Engineer: The target is the ATP-dependent Clp protease adapter protein ClpS from Bradyrhizobium.

Target sequence: MSHGIAKGADVETESGEAPPYLELVLLNDPYTPAEFVTFVLEQVFRMSRERATAIMFSTHSRRRGSCGIFPRSEALAFRDKIQSLAASRRHPLRCALLPASDAPAQHRPSPN

Starting binder: SWGRSPLRHLARAAEDAGLPEAARAFARRAPGDRRALSEEQIEAMERDPRRFLEETYEEIRREQ

Folding the sequences together gives this model.
């Protein structure tokens, strides 16, 4: 009974391991105030207000709004920060992390 | 609640983007405007937020 993937082979271990990048998306809900959503985006991601506003509208209209694609460890930290801030203010705002294999060339926060 | 008065939120965004005439126009109209942005408008804003604010201002101006 095997739990792991067949990782001992010489096949695509670099980009095929746990996804190194994740897309962080906000999830729509009917109770979180719009001003809290934009505040969170500006505070946590240091976004411009106009971009935070665009994401807020997208979250409302499409049930989710992308905050961007980040290295895995950063995406996890951002998610925890957002959900902690929302809980502390008693807002149900949540976010999800999606594999980012589909958003490569245009928006890669590559270190060099 | 998020769909209420999108112009109020656009006014805040325009002010921050350095578009004071647009910000004033949006703020002045916001109390009476309850229409949600269309999917096409949201896509336009995501693609180029500043241009979207400018074009929206021109549309409002032309309506008067």
């Amino acid at each position: 009974m095997s739990h792991g993937i067949a990782k001992g082979a010489d096949v695509e271990t670099e980009s095929g391991e746990a996804p190194p990048y994740l897309e962080l998306v906000l999830l729509n809900d009917p109770y979180t105030p719009a001003e809290f959503v934009t505040f969170v985006l500006e505070q946590v991601f240091r976004m411009s207000r106009e971009r935070a506003t665009a994401i807020m509208f997208s979250t409302h209209s499409r049930r989710r709004g992308s905050c961007g694609i980040f290295p895995r460890s950063e995406a996890l930290a951002f998610r925890d920060k957002i959900q902690s801030l929302a809980a502390s203010r008693r807002h149900p705002l949540r976010c999800a992390l999606l594999p980012a294999s589909d958003a490569p060339a245009q928006h890669r926060p590559s270190p060099n | 609640s998020w769909g209420r008065s999108p112009l109020r939120h656009l006014a805040r965004a325009a002010e921050d983007a350095g578009l004071p005439e647009a910000a004033r126009a949006f703020a002045r109209r916001a109390p009476g405007d309850r229409r949600a942005l269309s999917e096409e408008q949201i896509e336009a804003m995501e693609r180029d937020p500043r241009r979207f604010l400018e074009e929206t201002y021109e549309e409002i101006r032309r309506e008067q």

Analyst: All structures and outcomes here come from computation, with effects judged by interface scores rather than by experiment.

Engineer: What does Ala13Lys + Asp16Gln + Ala17Thr do in the binder's first helix?

Analyst: It is predicted to impair binding severely. Originally, Ala13 rests against target Glu50 and Ala17 grazes it, while Asp16 lies against target Arg49 and hydrogen-bonds to its backbone. The mutant has no reliable placement. Lysine might complement Glu50 in charge, but there may be too little room.

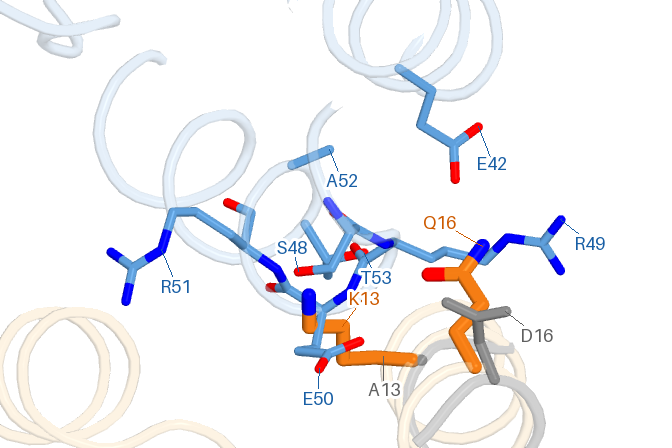
Asp16Gln and Ala13Lys overlaid on the earlier pose near target Arg49 and Glu50, with old side chains gray, new ones orange and target residues blue. Only one of the repeated predictions is pictured each time, with dashes for its possible hydrogen bonds; only those that persist from model to model count as bonds in the text.

Engineer: How about Leu37Lys + Glu46Leu + Leu53Gln?

Analyst: That is far inferior by the score, with no dependable binding mode. The binder's loop residue Leu37 normally touches target Phe57, and Leu53 only skims target Glu50. Glu46, in the third helix, hydrogen-bonds to target Ser58 and forms a salt bridge with target Arg62. A leucine side chain can do neither.

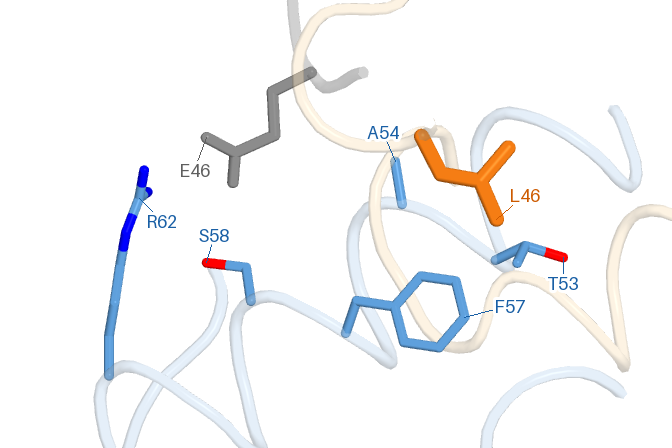
Glu46Leu overlaid on the earlier pose near target Ser58 and Arg62.

Engineer: And Pro6Phe + Glu39Asp + Ile42Arg?

Analyst: These are predicted to be very harmful, and the new contacts are uncertain. In the starting binder, Pro6 and Ile42 meet target Phe57 from different helices, while Glu39 engages target Ser61 and Arg62. Arginine at 42 would bring charge into a hydrophobic contact, and the shorter Asp39 might not reach its partners.

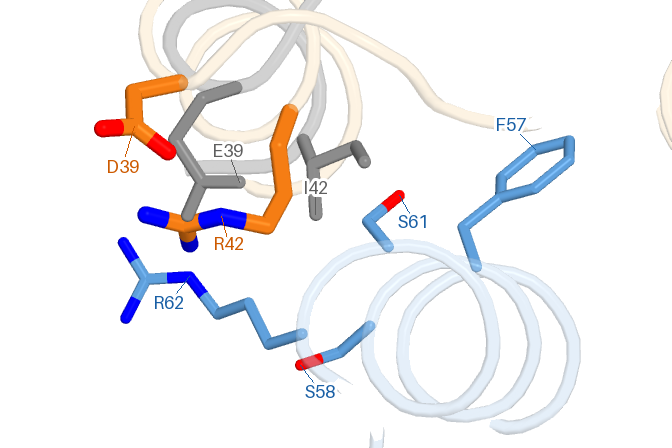
Ile42Arg and Glu39Asp with target Phe57, Ser58, Ser61 and Arg62.

Engineer: What happens with Ala13Asp + Pro49Arg + Leu53Gln?

Analyst: The prediction is much weaker binding, without a trustworthy pose. Binder Pro49, in the fourth helix, sits against target Glu50 and Arg51. An arginine there could repel Arg51, just as aspartate at binder position 13 could repel Glu50.

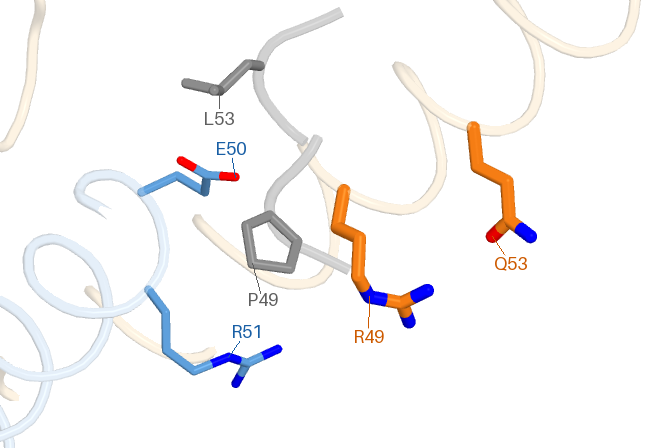
Pro49Arg and Leu53Gln overlaid on the earlier pose beside target Glu50 and Arg51.

Engineer: What about Asp16Glu + Leu37Trp + Glu46Asn?

Analyst: By the score it is greatly inferior, and its placement is unresolved. Binder Glu16 would keep a negative charge near target Glu50, and tryptophan could be too large beside target Phe57. Asparagine at 46 cannot make the original salt bridge to target Arg62.

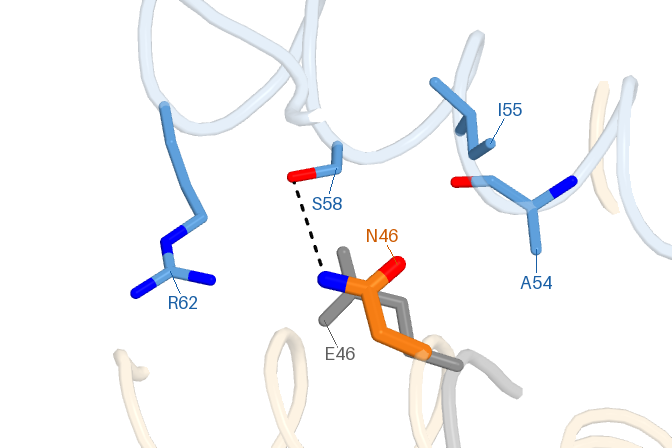
Glu46Asn with target Ala54, Ser58 and Arg62.

Engineer: How does Leu10Gln + Leu37Lys + Glu43Asp fare?

Analyst: It is predicted to be strongly harmful, leaving no credible complex. Binder Glu43 hardly reaches target Arg62, but both leucines lie against target Phe57. Swapping them for polar residues plausibly strips that ring of its hydrophobic cover.

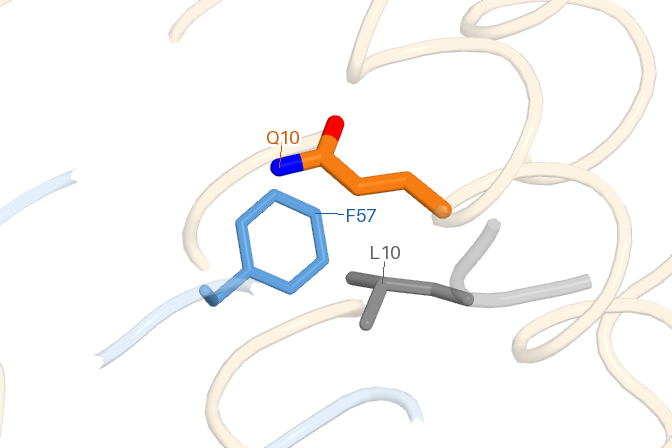
Leu10Gln beside target Phe57.

Engineer: What comes of Leu10Val + Ile42Met + Glu46Asp?

Analyst: Predicted binding is greatly impaired, and no clear pose emerges. Binder positions 10 and 42 stay hydrophobic but change shape beside target Phe57, while position 46 keeps its charge but has less reach toward target Ser58 and Arg62. Geometry may therefore matter as much as chemical class.

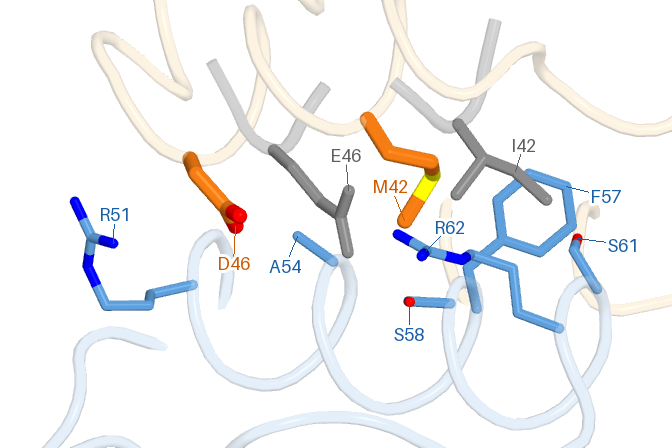
Glu46Asp and Ile42Met near target Phe57, Ser58 and Arg62.

Engineer: And Asp16Ser + Glu46Asp + Pro49Ser?

Analyst: This mutant is far inferior by the score, with uncertain contacts. Serine at 16 removes a charge near target Glu50, but the binder also shortens Glu46 and loses the proline ring lying against target Glu50 and Arg51. Their separate effects cannot be told apart.

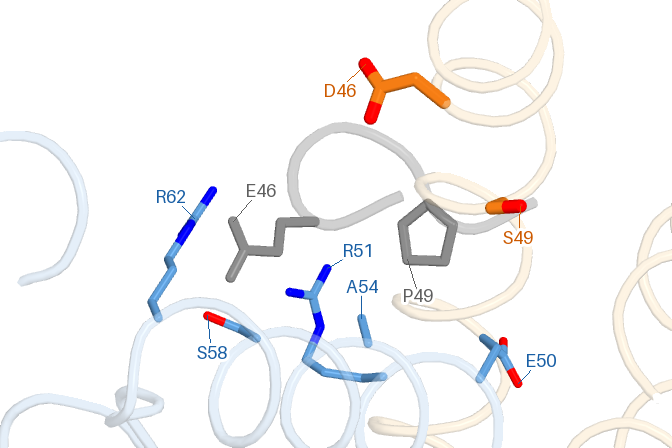
Glu46Asp and Pro49Ser overlaid on the earlier pose near target Glu50, Arg51, Ser58 and Arg62.

Engineer: What does Arg12Ala + Ala13Pro + Asp16Glu do?

Analyst: It is predicted to impair binding sharply and cannot be placed reliably. Binder Arg12 has only marginal contact with target Glu35 and Arg49. Proline at 13 lacks the amide hydrogen a helix needs, so it could distort the stretch facing target Glu50.

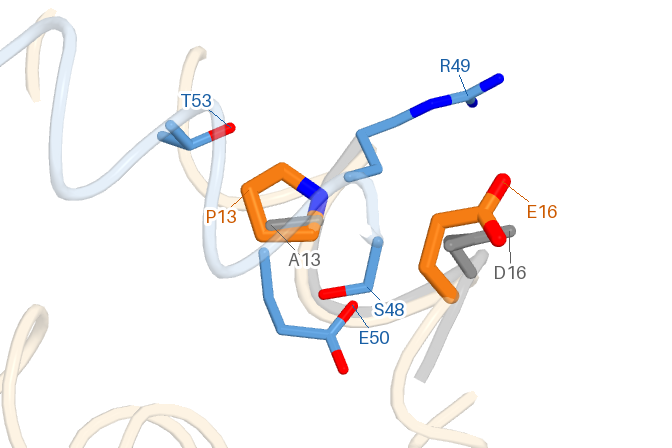
Asp16Glu and Ala13Pro overlaid on the earlier pose near target Arg49 and Glu50.

Engineer: How about Ala13Arg + Ala17Gln + Glu46Pro?

Analyst: The combination is predicted to be very harmful, with no convincing binding mode. Long side chains replace the binder's alanines facing target Glu50. Proline at 46 gives up the polar links to target Ser58 and Arg62 and may disturb the third helix.

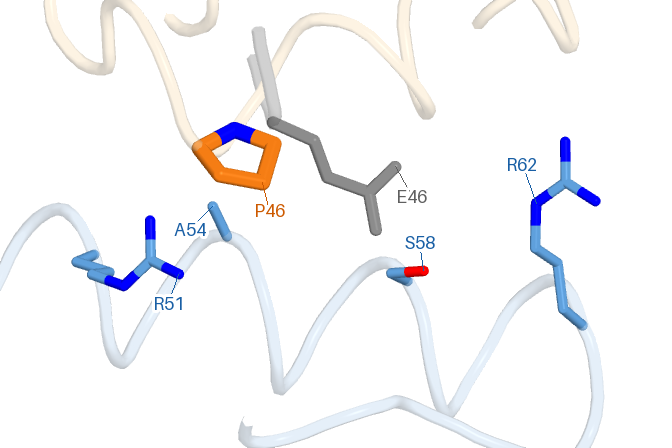
Glu46Pro near target Ala54, Ser58 and Arg62.

Engineer: What happens with Asp16Ser + Glu39Asn + Glu43Gln?

Analyst: It is far superior by the score and becomes the running best, carrying all three mutations forward. Binder Ser16 still touches target Arg49, losing the hydrogen bond to its backbone but also the like-charge pairing with target Glu50. Binder Asn39 keeps the hydrogen bond to target Ser61 while giving up contact with target Arg62, which Gln43 still only brushes.

Each mutation removes a negative charge, and relieving repulsion may outweigh the lost bonds. None can be credited alone, and Asp16Ser was not enough when combined with Glu46Asp + Pro49Ser.

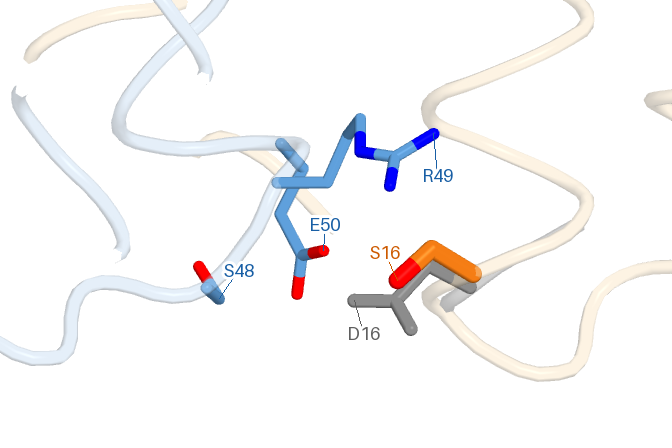
Asp16Ser beside target Ser48, Arg49 and Glu50.

Engineer: On that background, what about Ile42Phe + Glu46Gly + Leu53Val?

Analyst: Predicted binding is badly impaired, and the pose becomes uncertain. In the running best, Glu46 touches target Ala54 and bonds through its backbone to target Arg51, besides engaging target Ser58 and Arg62. Glycine removes the side chain and may loosen the helix, while phenylalanine at 42 could crowd target Phe57 and Ser58.

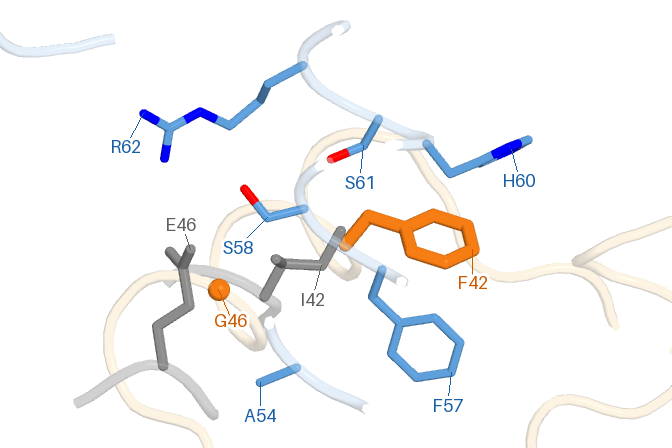
Ile42Phe and Glu46Gly near target Phe57, Ser58 and Arg62.

Engineer: And Trp2His + Ile42Leu + Pro49Leu?

Analyst: That is much inferior by the score, with no dependable placement. Binder Trp2, in the N-terminal loop, covers a broad target patch that in the starting complex includes Pro33, Val37, Met56 and His60. The smaller, more polar histidine probably covers less. The leucines would also reshape contacts with target Phe57 and Arg51.

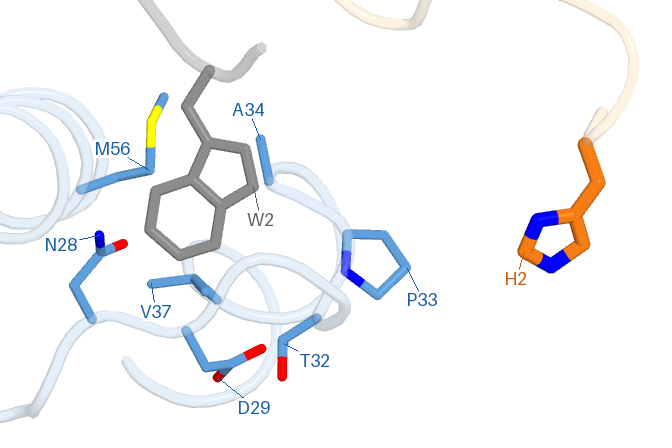
Trp2His overlaid on the earlier pose near target Thr32, Pro33, Val37 and Met56.

Engineer: How does Leu10Met + Leu37Phe + Met45Phe fare?

Analyst: It is predicted to improve binding, and all three mutations join the running best. Binder Met10 and Phe37 keep the leucines' contact with target Phe57. Phe45, in the third helix, retains target Thr53, Ala54 and Phe57 but leaves Glu50. Flexible methionine and two aromatic rings may enclose Phe57 more snugly, though no one mutation is isolated.

Elsewhere, binder Ser1 gains backbone-to-backbone hydrogen bonds with target Thr32 and Ala34, Trp2 lets go of Thr32, and Ala13 now touches target Thr53.

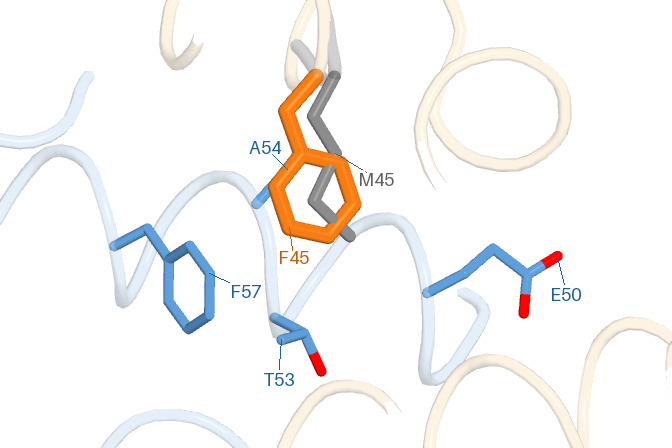
Met45Phe with target Glu50, Thr53, Ala54 and Phe57.

Engineer: What comes of His9Phe + Glu46His + Pro49Arg?

Analyst: They are predicted to be highly harmful, and no reliable complex results. Binder His9 lies against target Met56, which phenylalanine could suit in principle. However, histidine at 46 may not reproduce the hydrogen bond to target Ser58, and arginine at binder position 49 would face target Arg51.

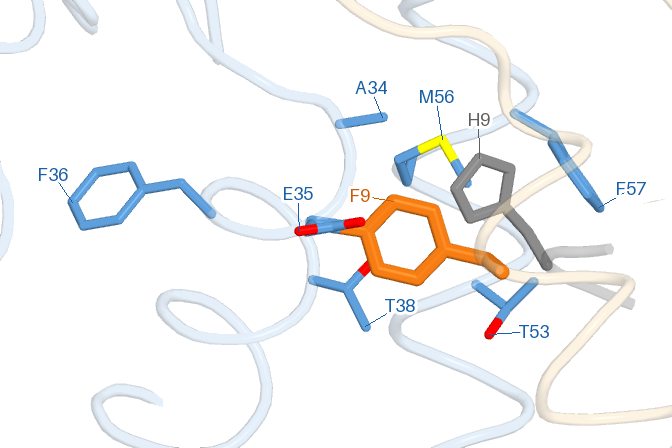
His9Phe near target Thr53, Met56 and Phe57.

Engineer: What about Ser1Lys + Arg8Glu + Ile42Met?

Analyst: By the score it is inferior to the running best. Binder Lys1 loses Ser1's backbone bonds, and Glu8 loses Arg8's salt bridge to target Glu35, as expected from reversing the charge. Neither keeps a stable contact. Met42 holds target Phe57 but not Ser58 or Arg62.

The binder's Trp2 also leaves target Met56, Gln43 leaves target Arg62, and Arg12 comes near the like-charged target Arg49. Together these changes suggest a looser interface.

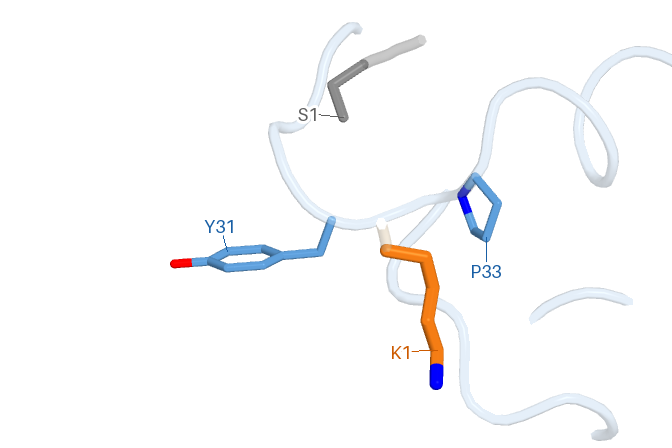
Ser1Lys near target Tyr31 and Pro33, with the old binder overlaid on the new pose.

Engineer: And Ser16Asp + Ala17Phe + Glu46His?

Analyst: This is predicted to impair binding heavily, leaving the pose in doubt. Binder Asp16 restores the negative charge near target Glu50, and phenylalanine adds bulk where Ala17 now rests against that glutamate. Replacing Glu46 again puts the hydrogen bond to target Ser58 at risk.

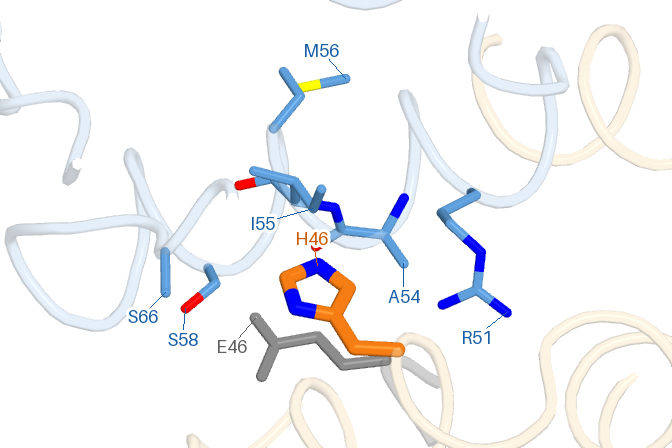
Glu46His overlaid on the earlier pose near target Arg51, Ala54 and Ser58.

Engineer: What does Arg12Tyr + Phe45Val + Leu53Ile do?

Analyst: It is far inferior by the score, with no secure placement. Binder Arg12 forms a salt bridge with target Glu35 in the running best, which tyrosine cannot do. Valine is probably too small to span target Thr53, Ala54 and Phe57 as Phe45 does. Binder position 53 is peripheral.

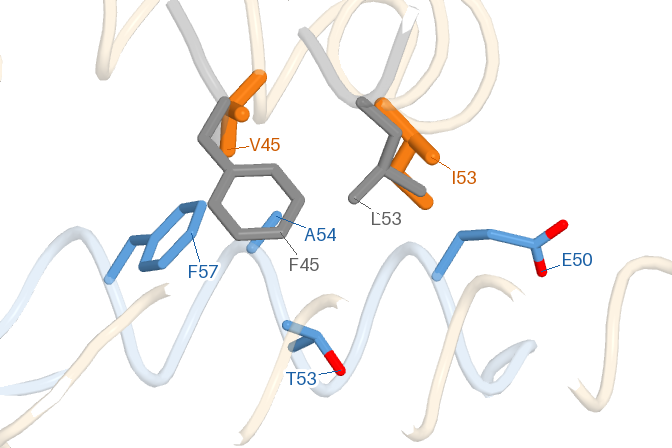
Phe45Val and Leu53Ile near target Glu50, Thr53, Ala54 and Phe57.

Engineer: Which design is best overall?

Analyst: The one with Leu10Met + Asp16Ser + Leu37Phe + Glu39Asn + Glu43Gln + Met45Phe. It is far superior to the start by the score, and its interface is modelled with confidence.

Final binder: SWGRSPLRHMARAAESAGLPEAARAFARRAPGDRRAFSNEQIQAFERDPRRFLEETYEEIRREQ

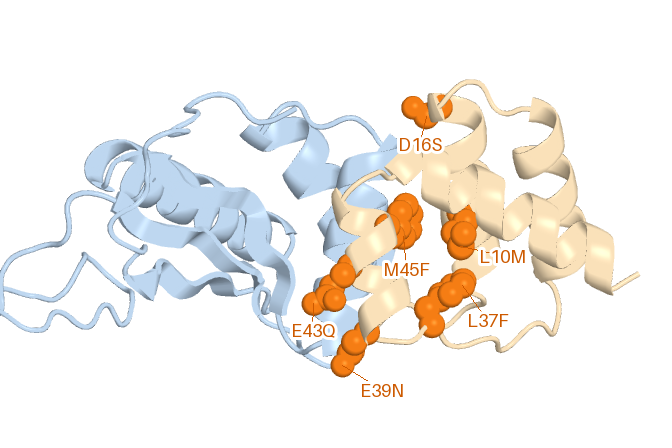
The final complex, with the target pale blue, the binder pale orange and side chains that differ from the start as orange spheres.

Engineer: So what does this target want from a binder?

Analyst: The predictions favor a hydrophobic enclosure around target Phe57, built from binder Trp2, Pro6, Met10, Phe37, Ile42 and Phe45. Trp2 also hydrogen-bonds to target His60 and, with His9, covers target Met56. Around this core, binder Arg8 and Arg12 pair with target Glu35, and Ser1's backbone bonds to target Thr32 and Ala34.

They also favor small, uncharged residues at binder positions 13, 16 and 17, facing target Arg49 and Glu50, with Pro49 against target Glu50 and Arg51. Neutral amides at binder positions 39 and 43 suit the edge by target Arg62. Binder Glu46, bonded to target Ser58, looks worth keeping, since every mutant replacing it fares far worse.

The predictions disfavor polar replacements around target Phe57, bulk or negative charge facing target Glu50, and new prolines within helices. Because mutations always come in groups, each single-position preference remains an inference.